Student: The target is a STAS domain-containing protein from an unclassified Spirochaetota bacterium, possibly just one domain of it. Its sequence is: MDKYRYISAVEIKRKGDVVIISLPKYFYIGNIAEIEGAWDKIINNEASVIGFDCDKLEFIDSSAIGTLVKFFNSSVKNNVGMYVFGLRSELQKIFDTTKINRVMSVISKEEFEERFLQ

The starting design, a helical minibinder of 84 residues, is: MSKRERFRERIREIRDENREIIRENEPVGVLVGLFRGLLDNEDPDEALIEVLQEIVKEQAEESEDSAEKEVLRALRREIEELLE

This is the structural model for those sequences.
Amino acid sequence: MDKYRYISAVEIKRKGDVVIISLPKYFYIGNIAEIEGAWDKIINNEASVIGFDCDKLEFIDSSAIGTLVKFFNSSVKNNVGMYVFGLRSELQKIFDTTKINRVMSVISKEEFEERFLQ
Amino acid sequence: MSKRERFRERIREIRDENREIIRENEPVGVLVGLFRGLLDNEDPDEALIEVLQEIVKEQAEESEDSAEKEVLRALRREIEELLE
Repeated sequence: MDKYRYISAVEIKRKGDVVIISLPKYFYIGNIAEIEGAWDKIINNEASVIGFDCDKLEFIDSSAIGTLVKFFNSSVKNNVGMYVFGLRSELQKIFDTTKINRVMSVISKEEFEERFLQ
Repeated sequence: MSKRERFRERIREIRDENREIIRENEPVGVLVGLFRGLLDNEDPDEALIEVLQEIVKEQAEESEDSAEKEVLRALRREIEELLE
């Protein structure tokens, strides 16, 4: 039973100094440690930009949002550009309503691709 | 008890007392998450703190739900005490 509940497969893609962390369907208290592990491997390893691809993301809890803020503060201290992109409309609306884009860069997938993946 | 530990404890109390209106994919839940993340940093950026203060103030003024407004006002009071 529990083996089939381990669904937090974090995918990491690198193009030059741009790193993309593809968030799974759920980002929540149960898989934060795995996503922090991915972050820790990247933040001090010659990335100039780290993007969180939210294309698969359907659910995020308050603990995971707090983790994104922690990552953002770390990115500022390491002079790394952090971006969140590809949010589905339901999550984008919540992020817009709460003004999370004043805290960190929330952009479209198309904008991320134009700016960093040409 | 440090200011940060006291603040974290009070944020937890606010979540526990208001679980029926603090939903994870709702504005108040997101704001609680933002403040938790702020305080998990060893050296949070002062500009980030100021942005979070402004966001909570605006949300408390814009909300039409009295229970939500009370939670937002409690969050605002706690961050003001943290900064004193």

Where is the site?

Tutor: On a mostly helical face of the target, taking in the stretches from S62 to K77 and from I94 to V103. All structures here are computer models, and their effects on binding are calculated, not measured. Each step changes the binder and is compared with the template, the best design so far.

Student: Would D43V tighten or loosen the grip on the target?

Tutor: Loosen it, by prediction. In a binder loop, D43 rests against target K77 and makes backbone hydrogen bonds to it and N73. With valine, no reliable pose emerges; this spot may prefer a polar side chain.

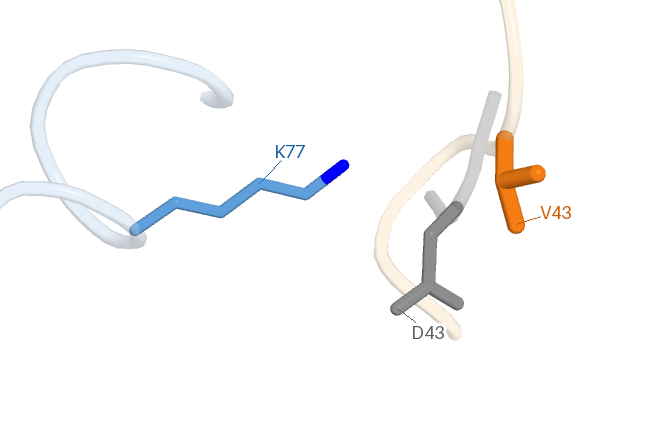
D43V beside target K77, with the old side chain gray, the new one orange and target residues blue. In every panel, a dashed line is a polar contact in that particular model; the description keeps to bonds found in a majority of the models.

Student: Does D43Q do anything to binding?

Tutor: Not really; it's predicted to be neutral. Glutamine keeps the backbone bond to target K77, though not the other contacts, so the charge seems dispensable. The template stays.

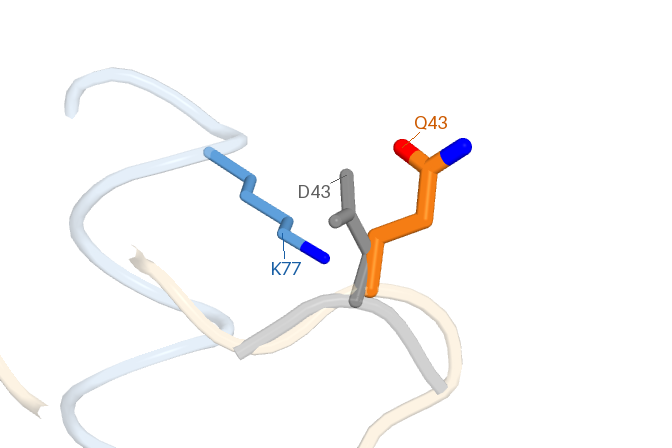
D43Q beside target K77.

Student: Should G33E+E58Q be avoided?

Tutor: Yes, predicted binding drops, and the pose becomes uncertain. G33, in binder helix 2, lies backbone to backbone with target G66, while E58, in helix 3, forms a salt bridge with target R102. Crowding or the lost charge could be responsible.

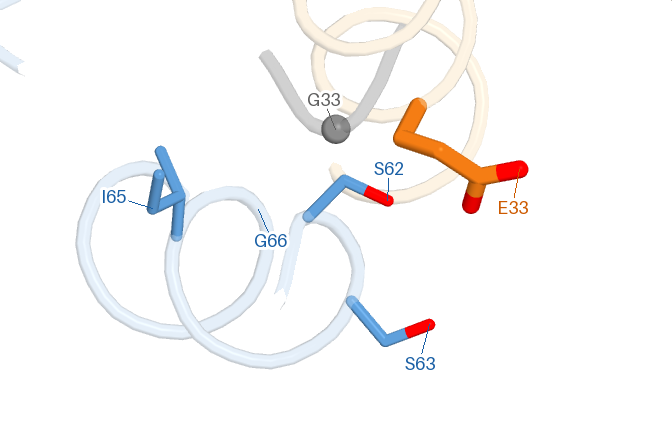
G33E near target S62, S63, I65 and G66.

Student: With R4K+L48I, would the binder hold on more firmly?

Tutor: Yes, more firmly in the model, and this becomes the template. Position 4, in helix 1, has no lasting target contact either way. Position 48, in helix 3, moves from target V103 to F72 and N73, while binder L38 gains contact with target V69 and N73. Isoleucine's branched shape may fit better, though neither change is tested alone.

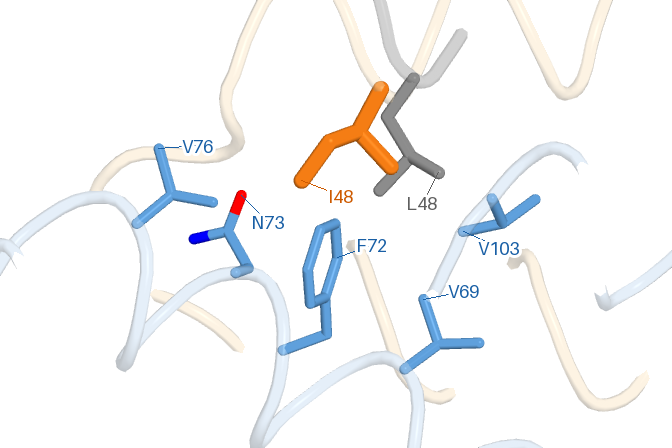
L48I among target V69, F72, N73, V76 and V103.

Student: Does E58I tend to improve or spoil binding?

Tutor: It's predicted to spoil it badly. Isoleucine cannot replace the salt bridge to target R102, and no dependable pose remains. This lone change suggests that the acid matters.

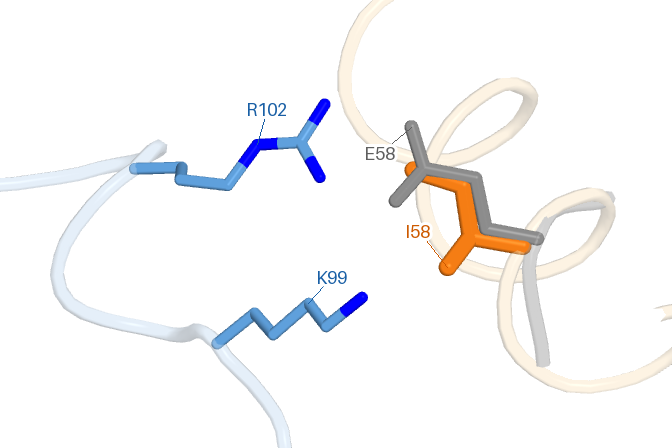
E58I, laid onto the earlier pose, near target K99 and R102.

Student: What happens to affinity with E24L+E58N?

Tutor: Predicted affinity falls steeply, with no settled pose. E24, in helix 1, hydrogen-bonds to target S62, albeit close to the like-charged D61. Leucine cannot make those bonds, but losing binder E58's charge might be enough by itself.

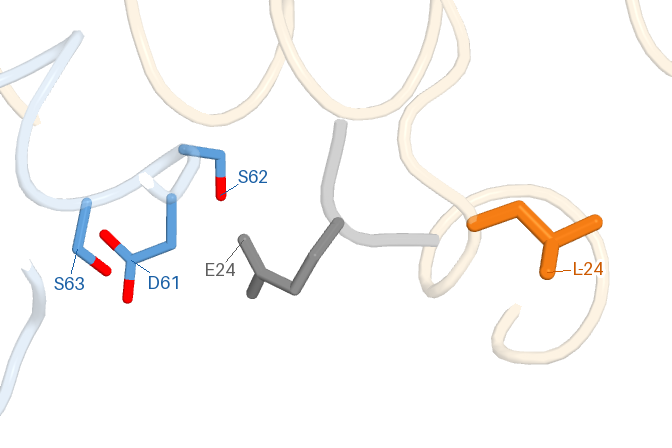
E24L, laid onto the earlier pose, near target D61, S62 and S63.

Student: Would G37E+I55L tighten or loosen the grip?

Tutor: Loosen it greatly, in a prediction that yields no trustworthy pose. G37, in helix 2, grazes target G66 and K70, and I55, in helix 3, lies against target K99 and R102. Glutamate may lack room, or leucine may fit poorly.

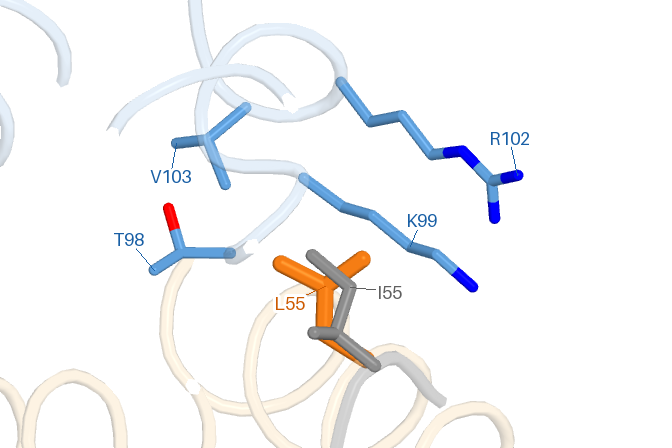
I55L near target T98, K99, R102 and V103.

Student: Does E24F+L52M do anything to binding?

Tutor: Yes, it weakens predicted binding. Phenylalanine trades the bonds to target S62 for packing against F59, I60 and D61. Methionine, in helix 3, touches target V103 as leucine does. Binder D43 and D45 also lose contacts at the target's N73 and K77 end, which may outweigh the new packing.

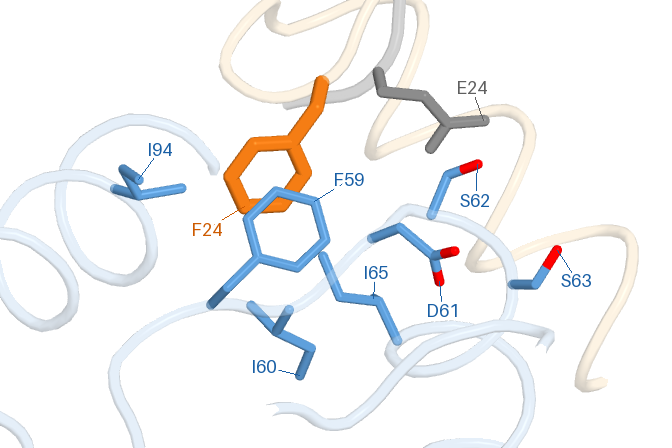
E24F near target F59, I60, D61 and S62.

Student: Should D40Q be avoided?

Tutor: No, it boosts predicted binding and gives the next template. D40, in helix 2, forms a salt bridge with target K70 but sits near the target's acidic E36. Glutamine still leans on K70 and hydrogen-bonds to it, probably while relieving that repulsion.

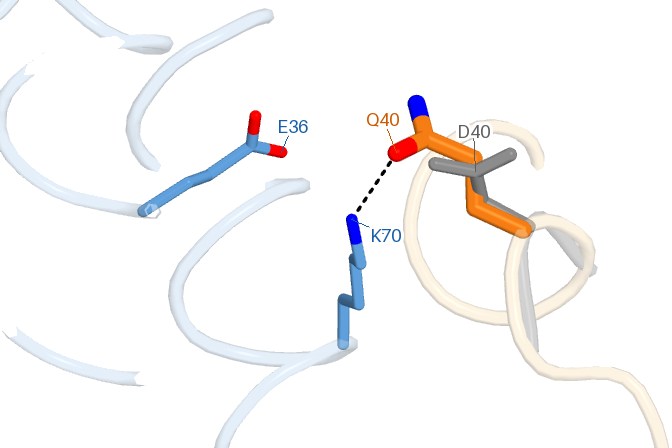
D40Q with target E36 and K70.

Student: With F7L, would the binder hold on more firmly?

Tutor: No, about as firmly as before, by prediction. Neither residue at this helix 1 position keeps up contact with the target. Binder L34 gains a contact with target I100, but the template stays.

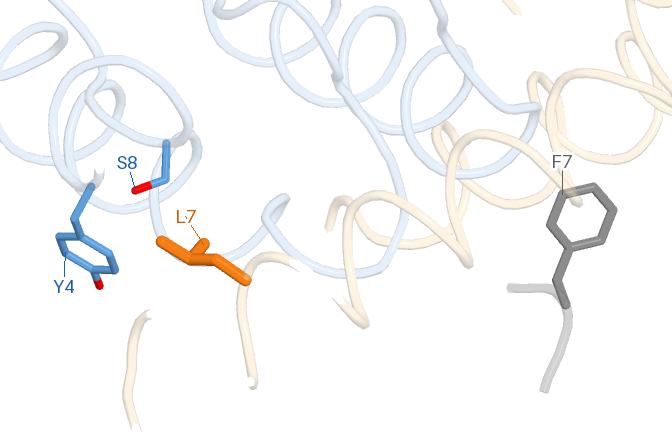
F7L, with the old binder laid onto the new pose, and target Y4 and S8.

Student: Does D45W tend to improve or spoil binding?

Tutor: It's expected to spoil it. This loop residue keeps its backbone bond to target N73, and tryptophan adds packing against V76, so the contacts don't explain the loss.

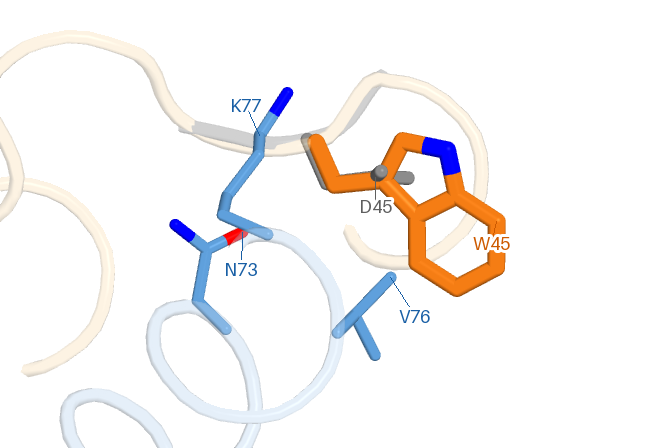
D45W near target N73, V76 and K77.

Student: What happens to affinity with V30I+L38E?

Tutor: Computed affinity falls sharply, and the pose is unresolved. Both sit in helix 2, V30 against target I65, T98 and I100, and L38 against target V69 and N73. A charge beside V69 is plausibly costly, though the larger isoleucine may contribute.

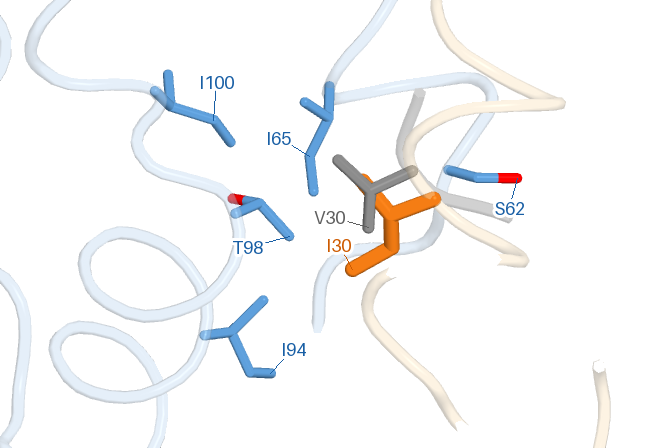
V30I among target S62, I65, I94, T98 and I100.

Student: Would N41H+E54N tighten or loosen the grip?

Tutor: Loosen it a great deal, the model suggests, leaving no convincing pose. Binder loop residue N41 hydrogen-bonds to target N73 and the backbone of K70, which a histidine ring might not manage. E54, in helix 3, only brushes target R102, but its charge could matter too.

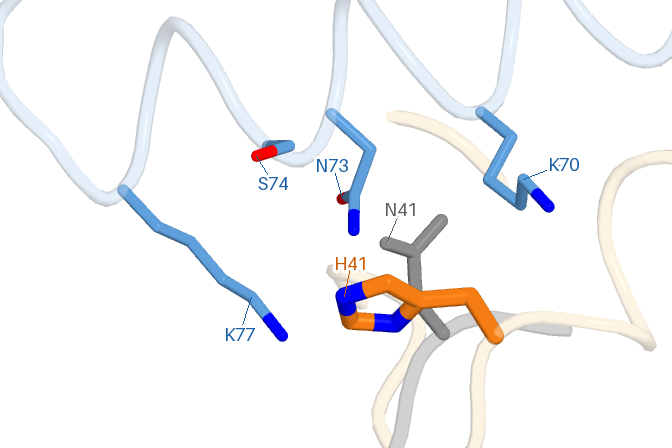
N41H near target K70, N73, S74 and K77.

Student: Does G33L do anything to binding?

Tutor: Yes, it greatly weakens predicted binding. Glycine just skims target S62 and G66. Leucine presses on S62, while binder E24 loses its bonds to that serine and binder V30 loses target I65. Bulk probably pushes the helices apart, which would also fit the earlier G33E pair.

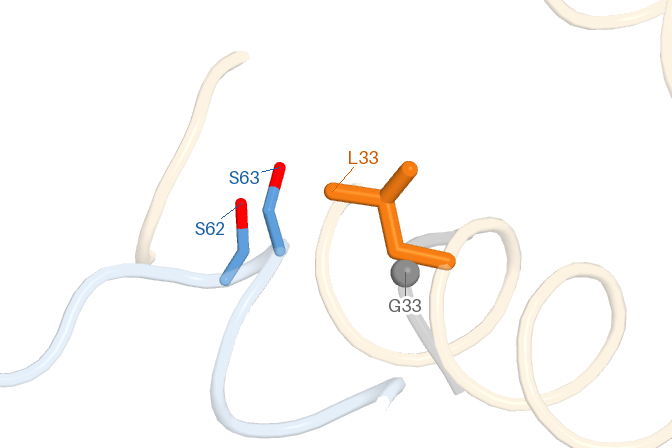
G33L beside target S62 and S63.

Student: Should L38K be avoided?

Tutor: Yes, modelled binding drops. Lysine abandons target V69 and N73 for S63, G66 and a hydrogen bond to T67, and binder Q40 loses target K70. Together with the L38E pair, this suggests that a charge suits the spot poorly.

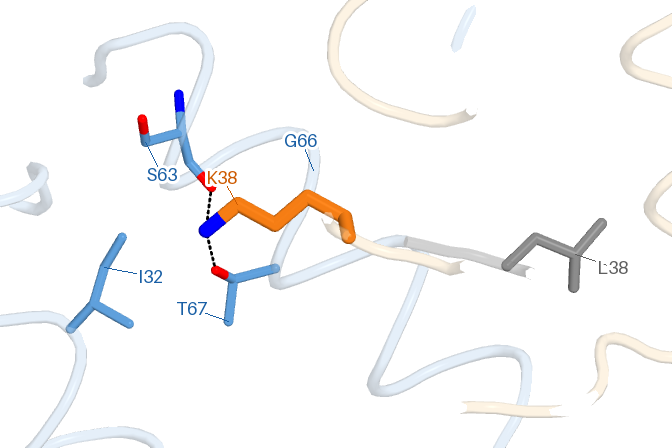
L38K, with the old binder laid onto the new pose, near target S63, G66 and T67.

Student: With V30I+D43Y, would the binder hold on more firmly?

Tutor: No, less firmly, by prediction. Isoleucine keeps target I65 and T98, and swaps I100 for S62 and I94. Tyrosine gives up D43's packing and salt bridge with target K77, finding no stable replacement. Binder L34, L38 and Q40 each shed a contact too, and either change could be the cause.

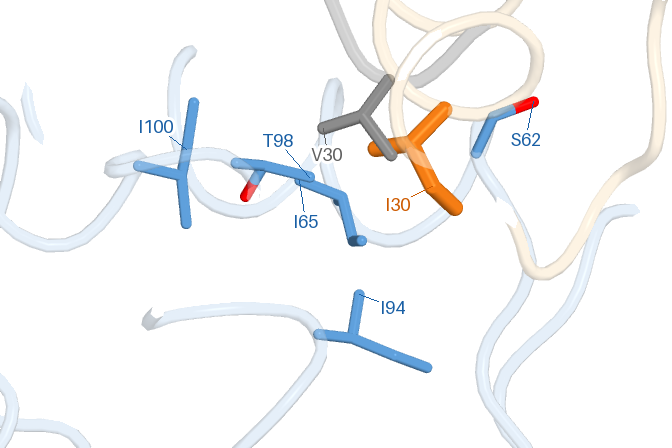
V30I with target S62, I65, I94, T98 and I100.

Student: Does L34S+Q59L tend to improve or spoil binding?

Tutor: It's predicted to improve it greatly, and this becomes the template. Serine, in helix 2, keeps target V69 but lets go of I65. In helix 3, Q59 only grazes target T97 to K99, whereas leucine settles against K99, presumably along its hydrocarbon stem. Binder E58 and E62 gain salt bridges to that lysine, and binder E24 leaves target D61 and S62. The binder may be reseating itself, but neither change can take sole credit.

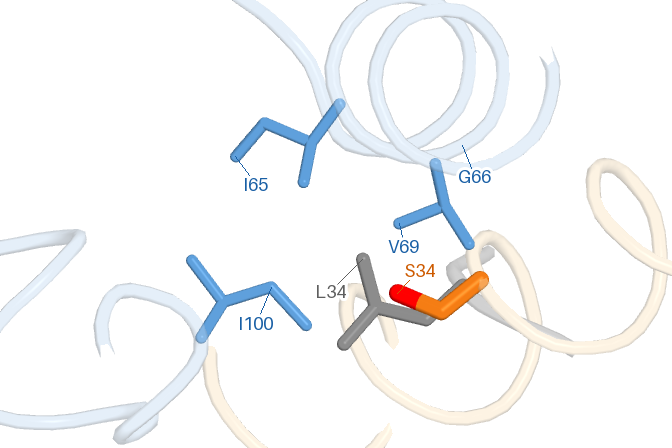
L34S near target I65, G66, V69 and I100.

Student: What happens to affinity with P44I?

Tutor: Predicted affinity rises, so the template takes this change. Proline in this loop lightly touches target N73, and isoleucine lightly touches both N73 and K77. Binder D43 regains a backbone bond to N73, and binder L59 gains target T98. Removing proline's rigid ring may let the loop settle.

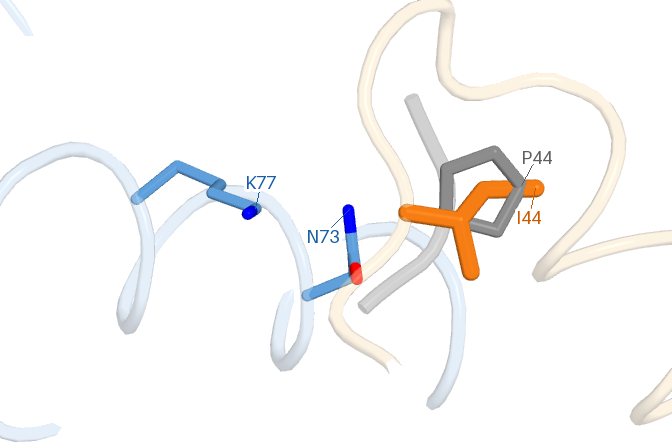
P44I beside target N73 and K77.

Student: Would N41E tighten or loosen the grip?

Tutor: Neither, likely, going by the model. Glutamate keeps the packing and hydrogen bond with target N73, and rests against K70 instead of bonding to its backbone. Binder L59 loses target T98. The trade seems even, and the template stays.

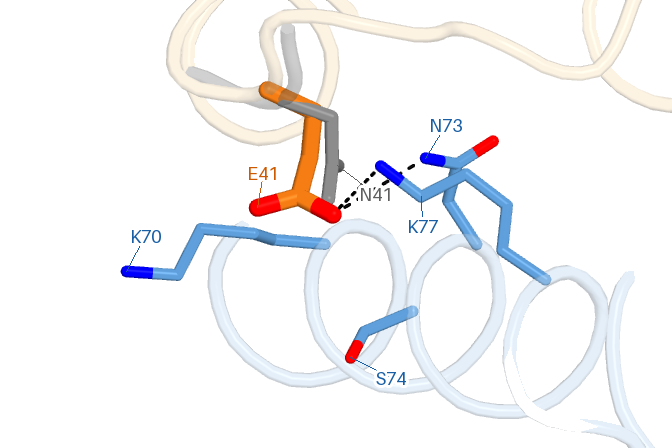
N41E near target K70, N73, S74 and K77.

Student: Which design is best overall?

Tutor: The one carrying R4K+L34S+D40Q+P44I+L48I+Q59L. It is predicted to bind far better than the start, with a confidently modelled interface. Its sequence is: MSKKERFRERIREIRDENREIIRENEPVGVLVGSFRGLLQNEDIDEAIIEVLQEIVKELAEESEDSAEKEVLRALRREIEELLE

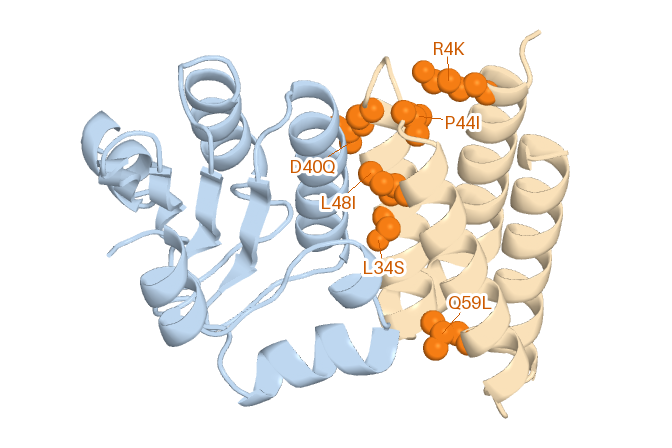
The final complex, with the target pale blue, the binder pale orange and side chains that differ from the start as orange spheres.

Student: What does this target want from a binder?

Tutor: The predictions favor a nonpolar core bordered by polar contacts. In helix 2, binder V30 covers target I65, T98 and I100, and L38 covers V69 and N73. In helix 3, binder I48 meets target F72 and N73, V51 and L52 meet V103, and I55 and L59 lie along K99. Serine at 34 is favored alongside L59, though untested alone.

On one flank, they favor binder acids facing the target's basic residues: E58 for K99 and R102, and E62 for K99. On the other, they favor neutral Q40 by target K70 and E36, asparagine or glutamate at 41 to bond with target N73, aspartate or glutamine at 43 by target K77, and isoleucine over proline at 44.

They disfavor bulk at binder G33, a charge at 38, losing the acid at 58, valine at 43 and tryptophan at 45. An added contact alone is no assurance of better predicted binding, especially when others are lost around it.